# Shaping a nanobody against YoeB

The target is the putative mRNA interferase YoeB from Spirosoma, possibly a single domain of it, and the binder is a 125-residue nanobody.

Target sequence: MRTTRIQPEALEHLSEWATYEPKLLKRIFRILEECCRTPFEGIGKPEALKGDKRGLWSRRITDEHRIVYDVTDSEIIVHALKGHYED

Starting nanobody: QVQLVESGGGSVQAGGSLRLSCAASGYTLSNYNIGWFRQAPGKEREGVAALIAVIDAAYYADSVKGRFTVSLDNAKNTVYLQMNSLKPEDTALYYCAAVPAQFLALLNPRGYDYWGQGTQVTVSA

Computed backbone of the complex, before any changes:
């Protein structure tokens, strides 16, 4: 079972959610816990990213916001908890 | 080196309350994510609650939500677990654990670096 490392930008997003929309924290934590067990399937429509984000994954927090993360043998590395990567 | 010491365990009748303490030396607990865990005889260690430093808020296992509350006293460098409406199923050896704040282990015991020795809680019917 992997552990979660939160990159600085994602820590800022987590703090923003705690301040302005704390009801989303429950869903964020549920998704992150699931990522540690099943990184490529489950809640939030897990999706491999393409292009310059190739190698990363996303899961939906809401229609507007995604968790963007990388998967290693031992860790889930969270790069973002806000916004989504679209043109 | 971080040392964690649990205290406040004991025996109580069902419906009662206890407050556990986790005191730290060597480090300031507000820079760590802190977890409370429990292990009943013959069972796996399970997560009870986690205090998440960056948001100053707690995350609870479903089995204890609404009954248990985690808090931090920065002046005493101590984390508390207030346990209300105790049930016989809450009987276990309770541990606190810590990991630096950039690691978000929540209720996963494998994600914590430092552990106390535990304090026994026994809830009789």
């Amino acid at each position: 079972m992997r552990t979660t490392r939160i990159q600085p930008e994602a820590l800022e997003h987590l703090s923003e959610w705690a301040t302005y929309e704390p009801k989303l924290l429950k869903r964020i934590f549920r998704i992150l816990e699931e990522c540690c067990r099943t990184p490529f399937e489950g809640i939030g429509k897990p999706e491999a990213l393409k292009g310059d984000k190739r190698g990363l994954w996303s899961r939906r927090i809401t229609d507007e916001h995604r968790i963007v993360y990388d998967v290693t043998d031992s860790e889930i590395i969270v790069h973002a908890l806000k916004g989504h990567y679209e043109d | 080196q971080v040392q964690l010491v649990e205290s406040g365990g004991g025996s109580v009748q069902a419906g009662g309350s206890l407050r556990l303490s986790c005191a730290a030396s060597g480090y300031t607990l507000s820079n760590y994510n802190i977890g409370w865990f429990r292990q009943a005889p013959g069972k796996e260690r399970e997560g009870v609650a986690a205090l998440i430093a960056v948001i100053d808020a707690a995350y609870y296992a479903d089995s204890v939500k609404g009954r248990f509350t985690v808090s931090l006293d920065n002046a005493k460098n101590t984390v508390y677990l207030q346990m209300n409406s105790l049930k016989p199923e809450d009987t276990a050896l309770y541990y606190c654990a810590a990991v630096p704040a950039q690691f978000l282990a929540l209720l996963n015991p494998r994600g914590y670096d430092y552990w106390g020795q535990g304090t026994q809680v026994t809830v009789s019917a």

The site combines the target's N-terminal strand, around T4, R5 and I6, with a helical face bearing L11, L14, A18, F29 and E33. The nanobody's CDR3 pairs with the strand through backbone hydrogen bonds from Q102 to I6 and from L104 to T4. In CDR2, V54 and I55 rest against the helical face. Both loops converge on target F29, which meets binder I52, I55, Y59, L104 and L106.

Residues are numbered sequentially along each chain, without an antibody numbering scheme. Each round mutates the best design so far, called the parent, and is compared with it. Every structure, and every gain, loss or tie, is a computational estimate rather than a measurement.

## Where CDR2 and CDR3 meet the target

Round 1 introduces V54M+L104H, and the design ranks far worse than the parent, with no reliable model of the complex. Binder V54 had rested on target L11 and L14, and binder L104 on T4, I6 and F29. Histidine brings polar atoms into a largely oily spot, while methionine needs more room than valine. Either could be responsible.

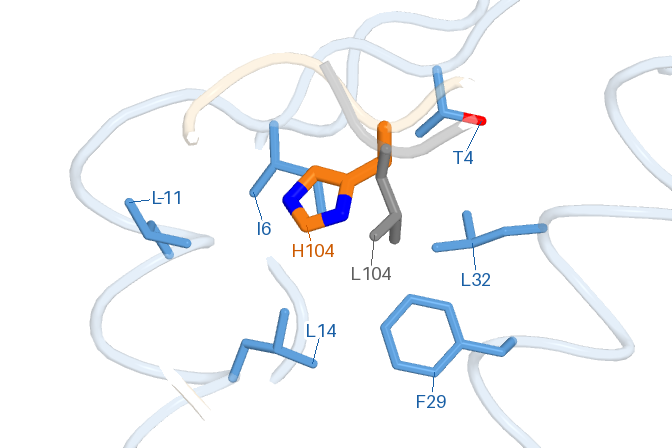
L104H beside target T4, I6, L11, L14, F29 and L32, with the old side chain gray, the new one orange and the target's residues blue. The close-ups each come from a single predicted structure, whose polar contacts are dashed; the text follows the consensus of the predictions, so the two can differ.

In round 2, L107F leaves the ranking about unchanged. Both side chains only graze target E33, so the ring apparently finds little to use. Binder Y59 loses its hydrogen bond and packing with E33, at no evident net cost. The parent stays.

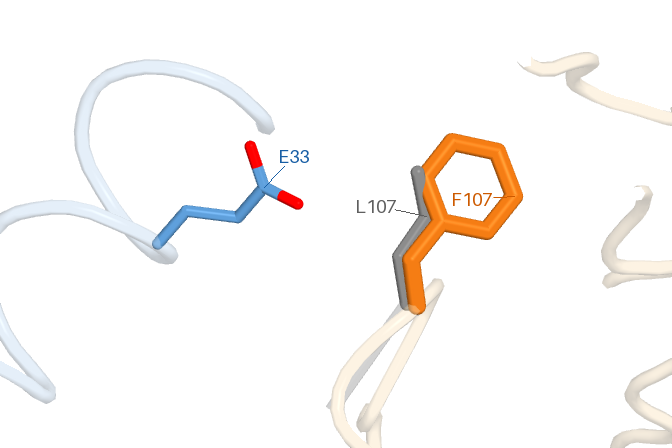
L107F next to target E33.

With I55P+Y59W+L106V, round 3 is expected to be a much weaker binder. No dependable binding arrangement emerges. All three original residues touched target F29, and I55 also covered L14 and A18. Proline constrains the backbone, tryptophan adds bulk and valine shortens the reach, so the shared patch may be disturbed from several sides.

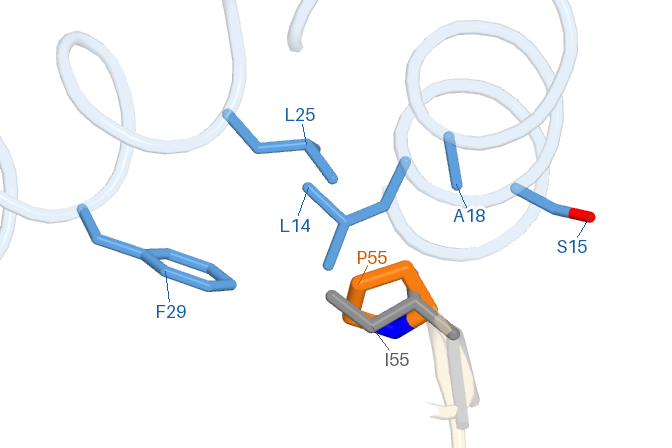
I55P with target L14, S15, A18, L25 and F29.

Round 4, F103Y+A105P, ranks higher and becomes the parent. Tyrosine keeps the contact that phenylalanine made with target R5 and adds a hydroxyl suited to polar surroundings. Binder P105 just brushes target T3, where alanine had no lasting contact. Proline may steady CDR3 in its bound shape, but the two contributions cannot be separated.

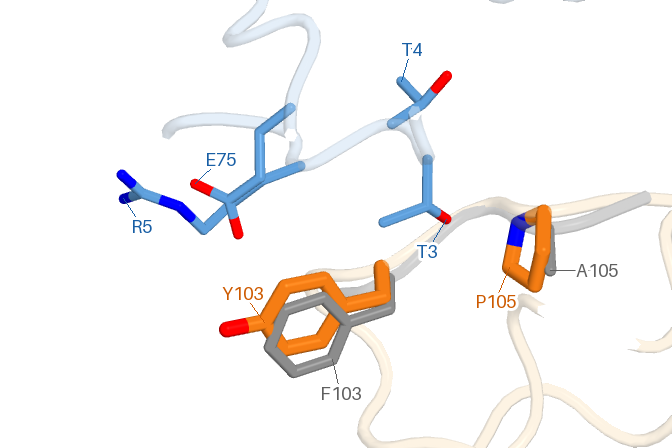
F103Y and A105P near target T3, T4, R5 and E75.

I52W+Q102L+L104Q ranks far lower in round 5, and the complex cannot be modelled with confidence. Binder Q102 and L104 supplied the backbone bonds to the target strand. Such bonds need no particular side chain, but they do need the loop held in place. A polar glutamine facing target I6 and F29 could undermine that, although tryptophan might also crowd F29 from position 52.

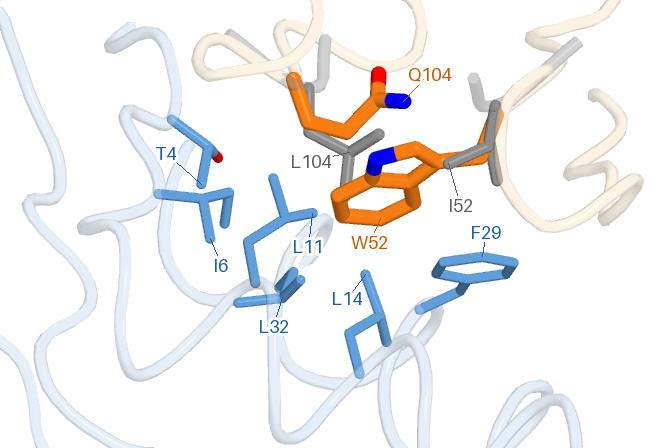
L104Q and I52W among target T4, I6, L11, L14, F29 and L32.

Round 6 makes the single mutation G111E, which ranks worse. Glutamate lies against target T3, which glycine scarcely reached, but it forms no salt bridge. Partly shielding a charge from water may cost more than the added contact returns.

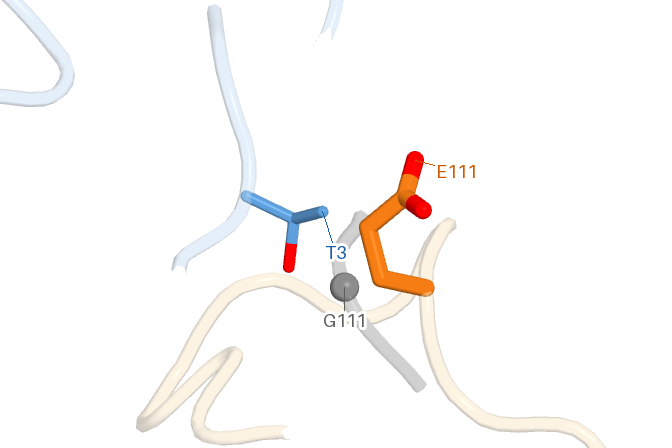
G111E beside target T3.

For round 7, V54L+I55H+R110V is expected to be a much weaker binder, and its placement on the target is uncertain. Binder R110 had only a glancing contact with target M1, whereas V54 and I55 together covered L11, L14, A18 and F29. That makes the CDR2 mutations the likelier cause, particularly a polar histidine on this nonpolar surface, though none is tested alone.

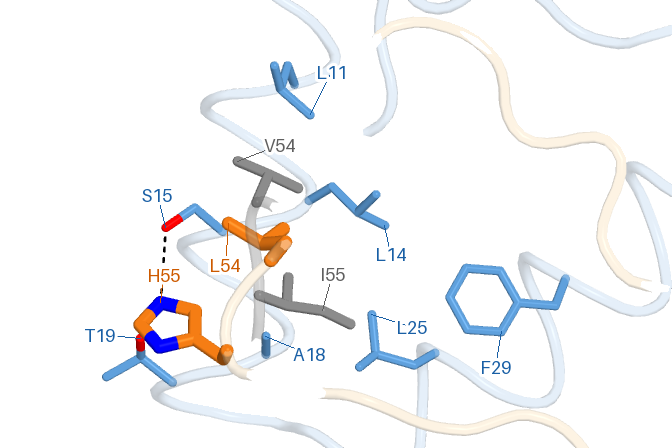
I55H and V54L facing target L11, L14, S15, A18, T19, L25 and F29.

## The strand edge and the patch around F29

Q102E, in round 8, ranks better and is carried forward. The backbone hydrogen bond to target I6 persists, and no new contact appears. Glutamate is nearly the same shape as glutamine but negatively charged, so attraction to the nearby target R5 is a reasonable inference, even without a modelled salt bridge.

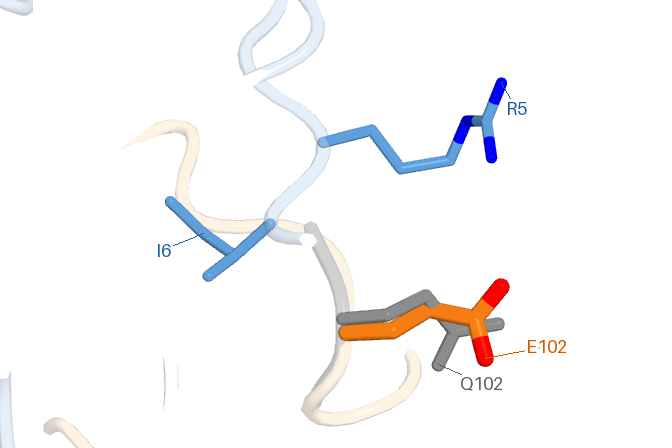
Q102E alongside target R5 and I6.

Round 9 combines L106W+L107R and ranks far worse. Binder W106 retains target F29 and E33, reaches L32 and hydrogen-bonds to T4, while R107 forms a salt bridge with E33. A like-charge approach between binder K65 and target K26 also disappears. These apparent gains do not explain the result. One clue is that binder L104 gains T4 but leaves F29, suggesting that the tryptophan displaces its neighbour.

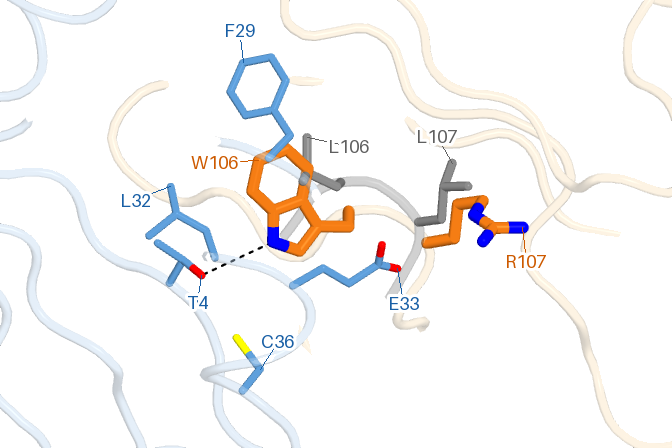
L106W and L107R with target T4, F29, L32, E33 and C36.

Round 10 brings I52F+L104F+L106F, and the design is expected to be a stronger binder. It becomes the parent. Binder F52 stays on target F29. F104 keeps the backbone bond to T4 and the packing on I6, but trades F29 for L11 and L14. F106 adds L32 to its existing contacts with F29 and E33.

Nearby, binder I55 shifts from target A18 to S15, and binder E102 settles against R5. The flat, nonpolar rings plausibly fill this hydrophobic surface more completely, although the credit belongs to the three as a set.

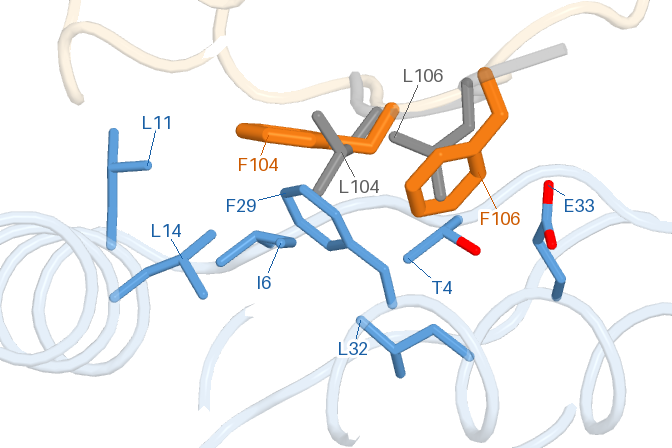
L104F and L106F against target T4, I6, L11, L14, F29, L32 and E33.

In round 11, A57P+Y59I ranks lower. Position 57 remains at the fringe of target L25. Binder I59 still touches F29, but loses tyrosine's packing and hydrogen bond with E33, and binder I55 slides back from S15 to A18. Since round 2 gave up that hydrogen bond without a net loss, the missing ring or a proline-induced shift in CDR2 may matter more.

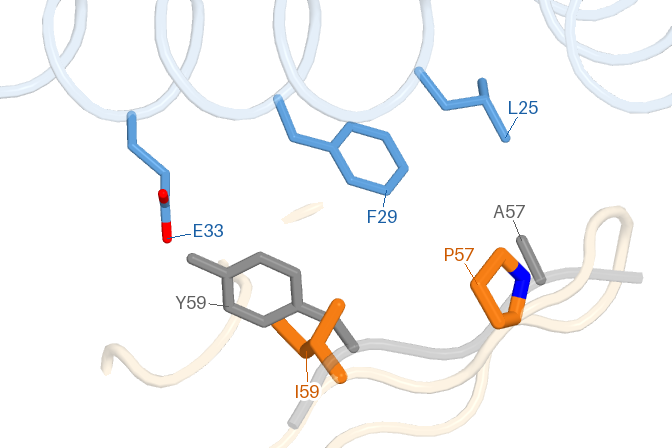
Y59I and A57P near target L25, F29 and E33.

V54Y+Y59N+F104I ranks worse than the parent in round 12. Binder Y54 keeps target L11 and gains a hydrogen bond to E12, but N59 leaves F29 and hardly reaches E33. Binder I104 holds on to I6 and adds a second hydrogen bond to T4, yet loses L11 and L14. The new polar contacts seem a poor exchange for the lost hydrophobic packing.

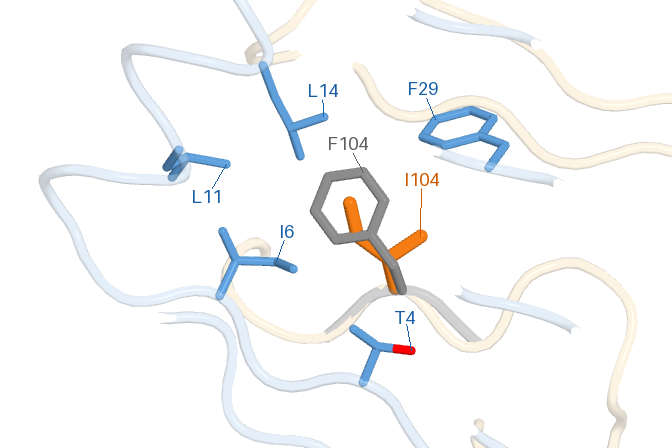
F104I with target T4, I6, L11, L14 and F29.

## The supporting loops and the target's N-terminus

Round 13 mutates the binder at T28S+N33T+D113A, and the result ranks higher, making it the new parent. These CDR1 and CDR3 positions have no sustained target contact before or after. Elsewhere, binder F104 gains target F29, while binder Y59 loses its hydrogen bond to E33. An indirect adjustment of the loops is plausible, but the contacts do not reveal which mutation helps, or how.

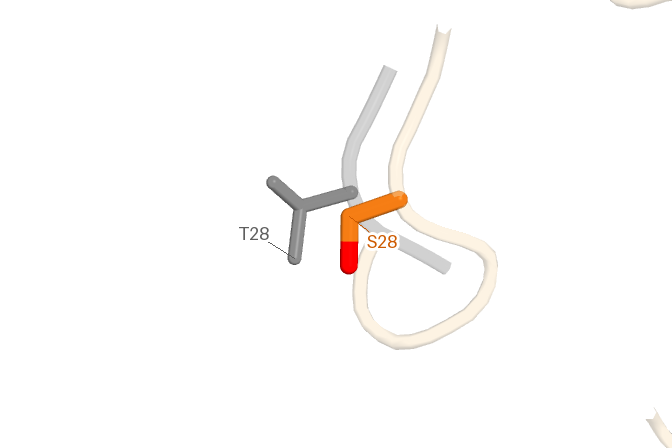
T28S, with no target residue close enough to be drawn.

Round 14, Y103E+G111H, is expected to be a weaker binder. Binder Y103 had lain against target T3 and R5, whereas glutamate only skims T4 and R5, and neighbouring E102 loses its packing on R5. Binder H111 meets R2 and T3 and hydrogen-bonds to the backbone of M1, and the bond from Y59 to E33 returns. These gains apparently fail to replace the ring at 103. Being near an arginine does not guarantee that an acid will help.

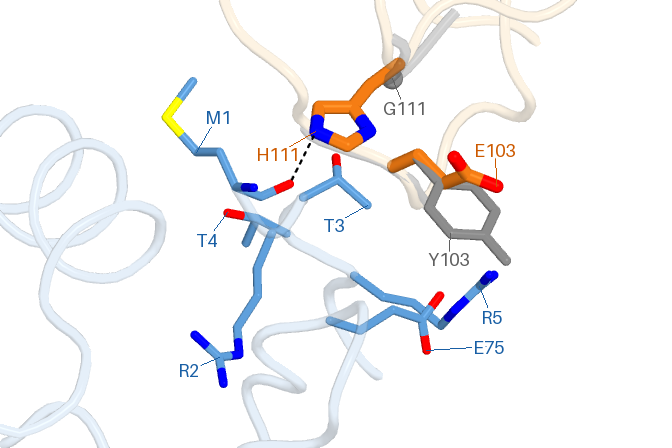
Y103E and G111H around target M1, R2, T3, T4, R5 and E75.

## The helical face and the CDR3 rim

The three reversions of round 15, E102Q+Y103F+F106L, rank far lower. Binder Q102 retains its contacts but loses the charge, F103 loses target T3, and L106 loses L32. In CDR2, I55 and A57 both come away from F29. The design ranks this poorly despite added hydrogen bonds from binder Y59 to E33 and from binder N108 to the backbone of R2. Round 8 suggests that the lost charge contributes, and thinner packing probably adds to the cost.

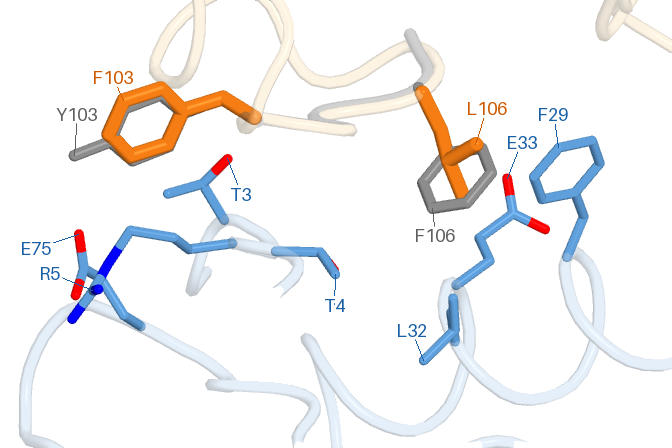
F106L and Y103F with target T3, T4, R5, F29, L32, E33 and E75.

With Y103F+F106G, round 16 ranks far worse, and no trustworthy complex is predicted. Glycine removes the whole side chain that covered target F29, L32 and E33, and it makes the loop more flexible. This is probably more disruptive than losing a hydroxyl at 103, although that mutation accompanies it.

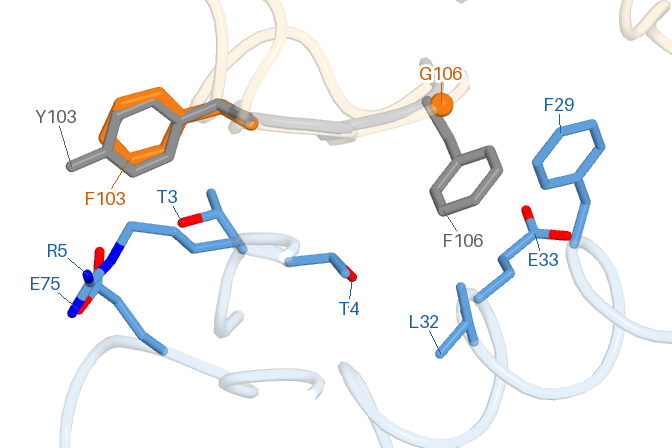
Y103F and F106G by target T3, T4, R5, F29, L32, E33 and E75.

Round 17 tests F104N alone, which is expected to be a much weaker binder. Asparagine preserves the backbone bond to target T4 and gains another hydrogen bond there. However, all of phenylalanine's packing on T4, I6, L11, L14 and F29 vanishes, and binder I55 also loses F29. This is direct support for a hydrophobic anchor at 104, since strand pairing survives and does not compensate. The same need may have contributed to the histidine and glutamine results in rounds 1 and 5.

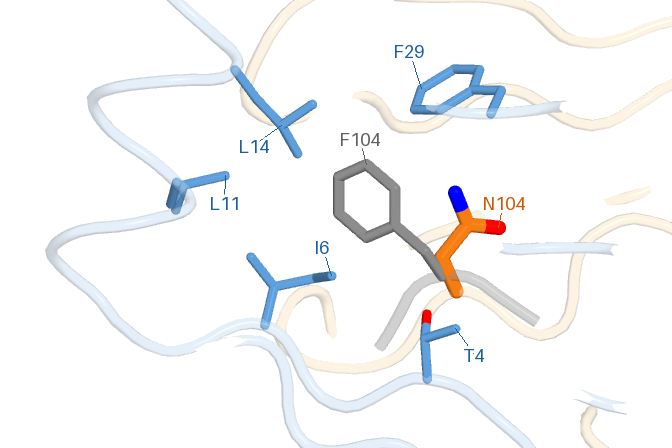
F104N amid target T4, I6, L11, L14 and F29.

G111M ranks level with the parent in round 18 and is not kept. Methionine lies across target R2 and T3, while binder F104 loses its packing on T4. Position 111 can evidently accept a long side chain, so the cost of glutamate in round 6 more likely reflects its charge than its size. Extra contact here brings no clear benefit.

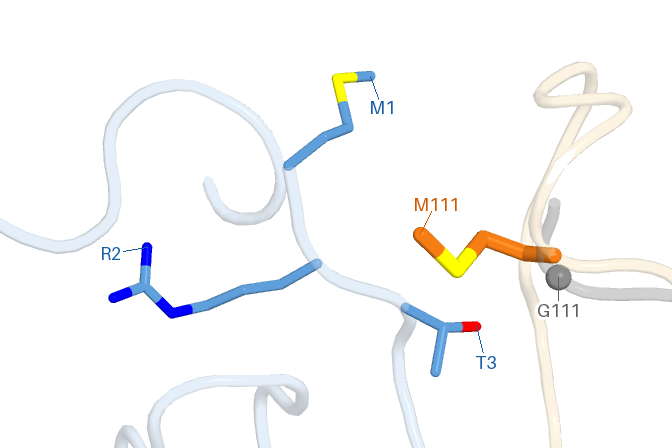
G111M beside target M1, R2 and T3.

In round 19, I55F ranks far lower. The ring keeps target L14 and S15 and gains L11 and A18, but it leaves F29, and binder V54 loses L11. Phenylalanine seems to take over its neighbour's place while abandoning its own. Hydrophobicity alone is therefore unlikely to be enough at 55, where isoleucine's branched shape appears to fit better.

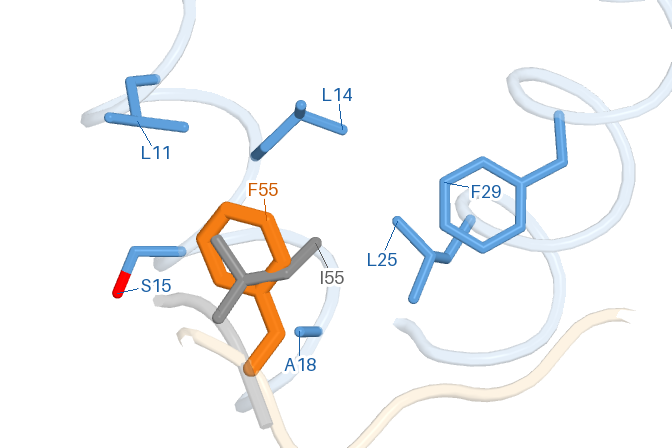
I55F facing target L11, L14, S15, A18, L25 and F29.

## The assembled interface

The best design overall comes from round 13 and carries T28S+N33T+I52F+Q102E+F103Y+L104F+A105P+L106F+D113A. It ranks far higher than the starting nanobody, and its interface is predicted with confidence.

Final nanobody: QVQLVESGGGSVQAGGSLRLSCAASGYSLSNYTIGWFRQAPGKEREGVAALFAVIDAAYYADSVKGRFTVSLDNAKNTVYLQMNSLKPEDTALYYCAAVPAEYFPFLNPRGYAYWGQGTQVTVSA

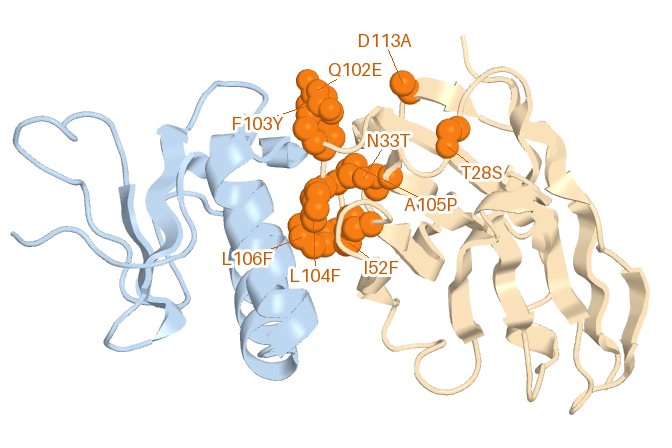
The whole final complex, with the target pale blue, the binder pale orange and the side chains that differ from the start shown as orange spheres.

The predictions favor a CDR3 that pairs with the target strand at T4 and I6 while filling the adjacent hydrophobic surface. Binder 104 needs a large nonpolar side chain, with phenylalanine spanning target T4, I6, L11, L14 and F29. Phenylalanine at 106 covers F29, L32 and E33. Beside target R5, the preferred pair is glutamate at 102 and tyrosine at 103, followed by proline at 105, though only the glutamate's benefit is isolated.

In CDR2, the predictions favor compact, branched V54 and I55 against target L11, L14 and S15, with F52, I55, A57 and Y59 gathered around F29. They argue against a small polar residue at 104, a bulky ring at 55 and an acid at 111. From combined mutations, they also caution against replacing the rings at 59, 103 and 106 or enlarging 106 to tryptophan. Across this site, well-fitted nonpolar packing is expected to matter more than extra hydrogen bonds or salt bridges at the edge.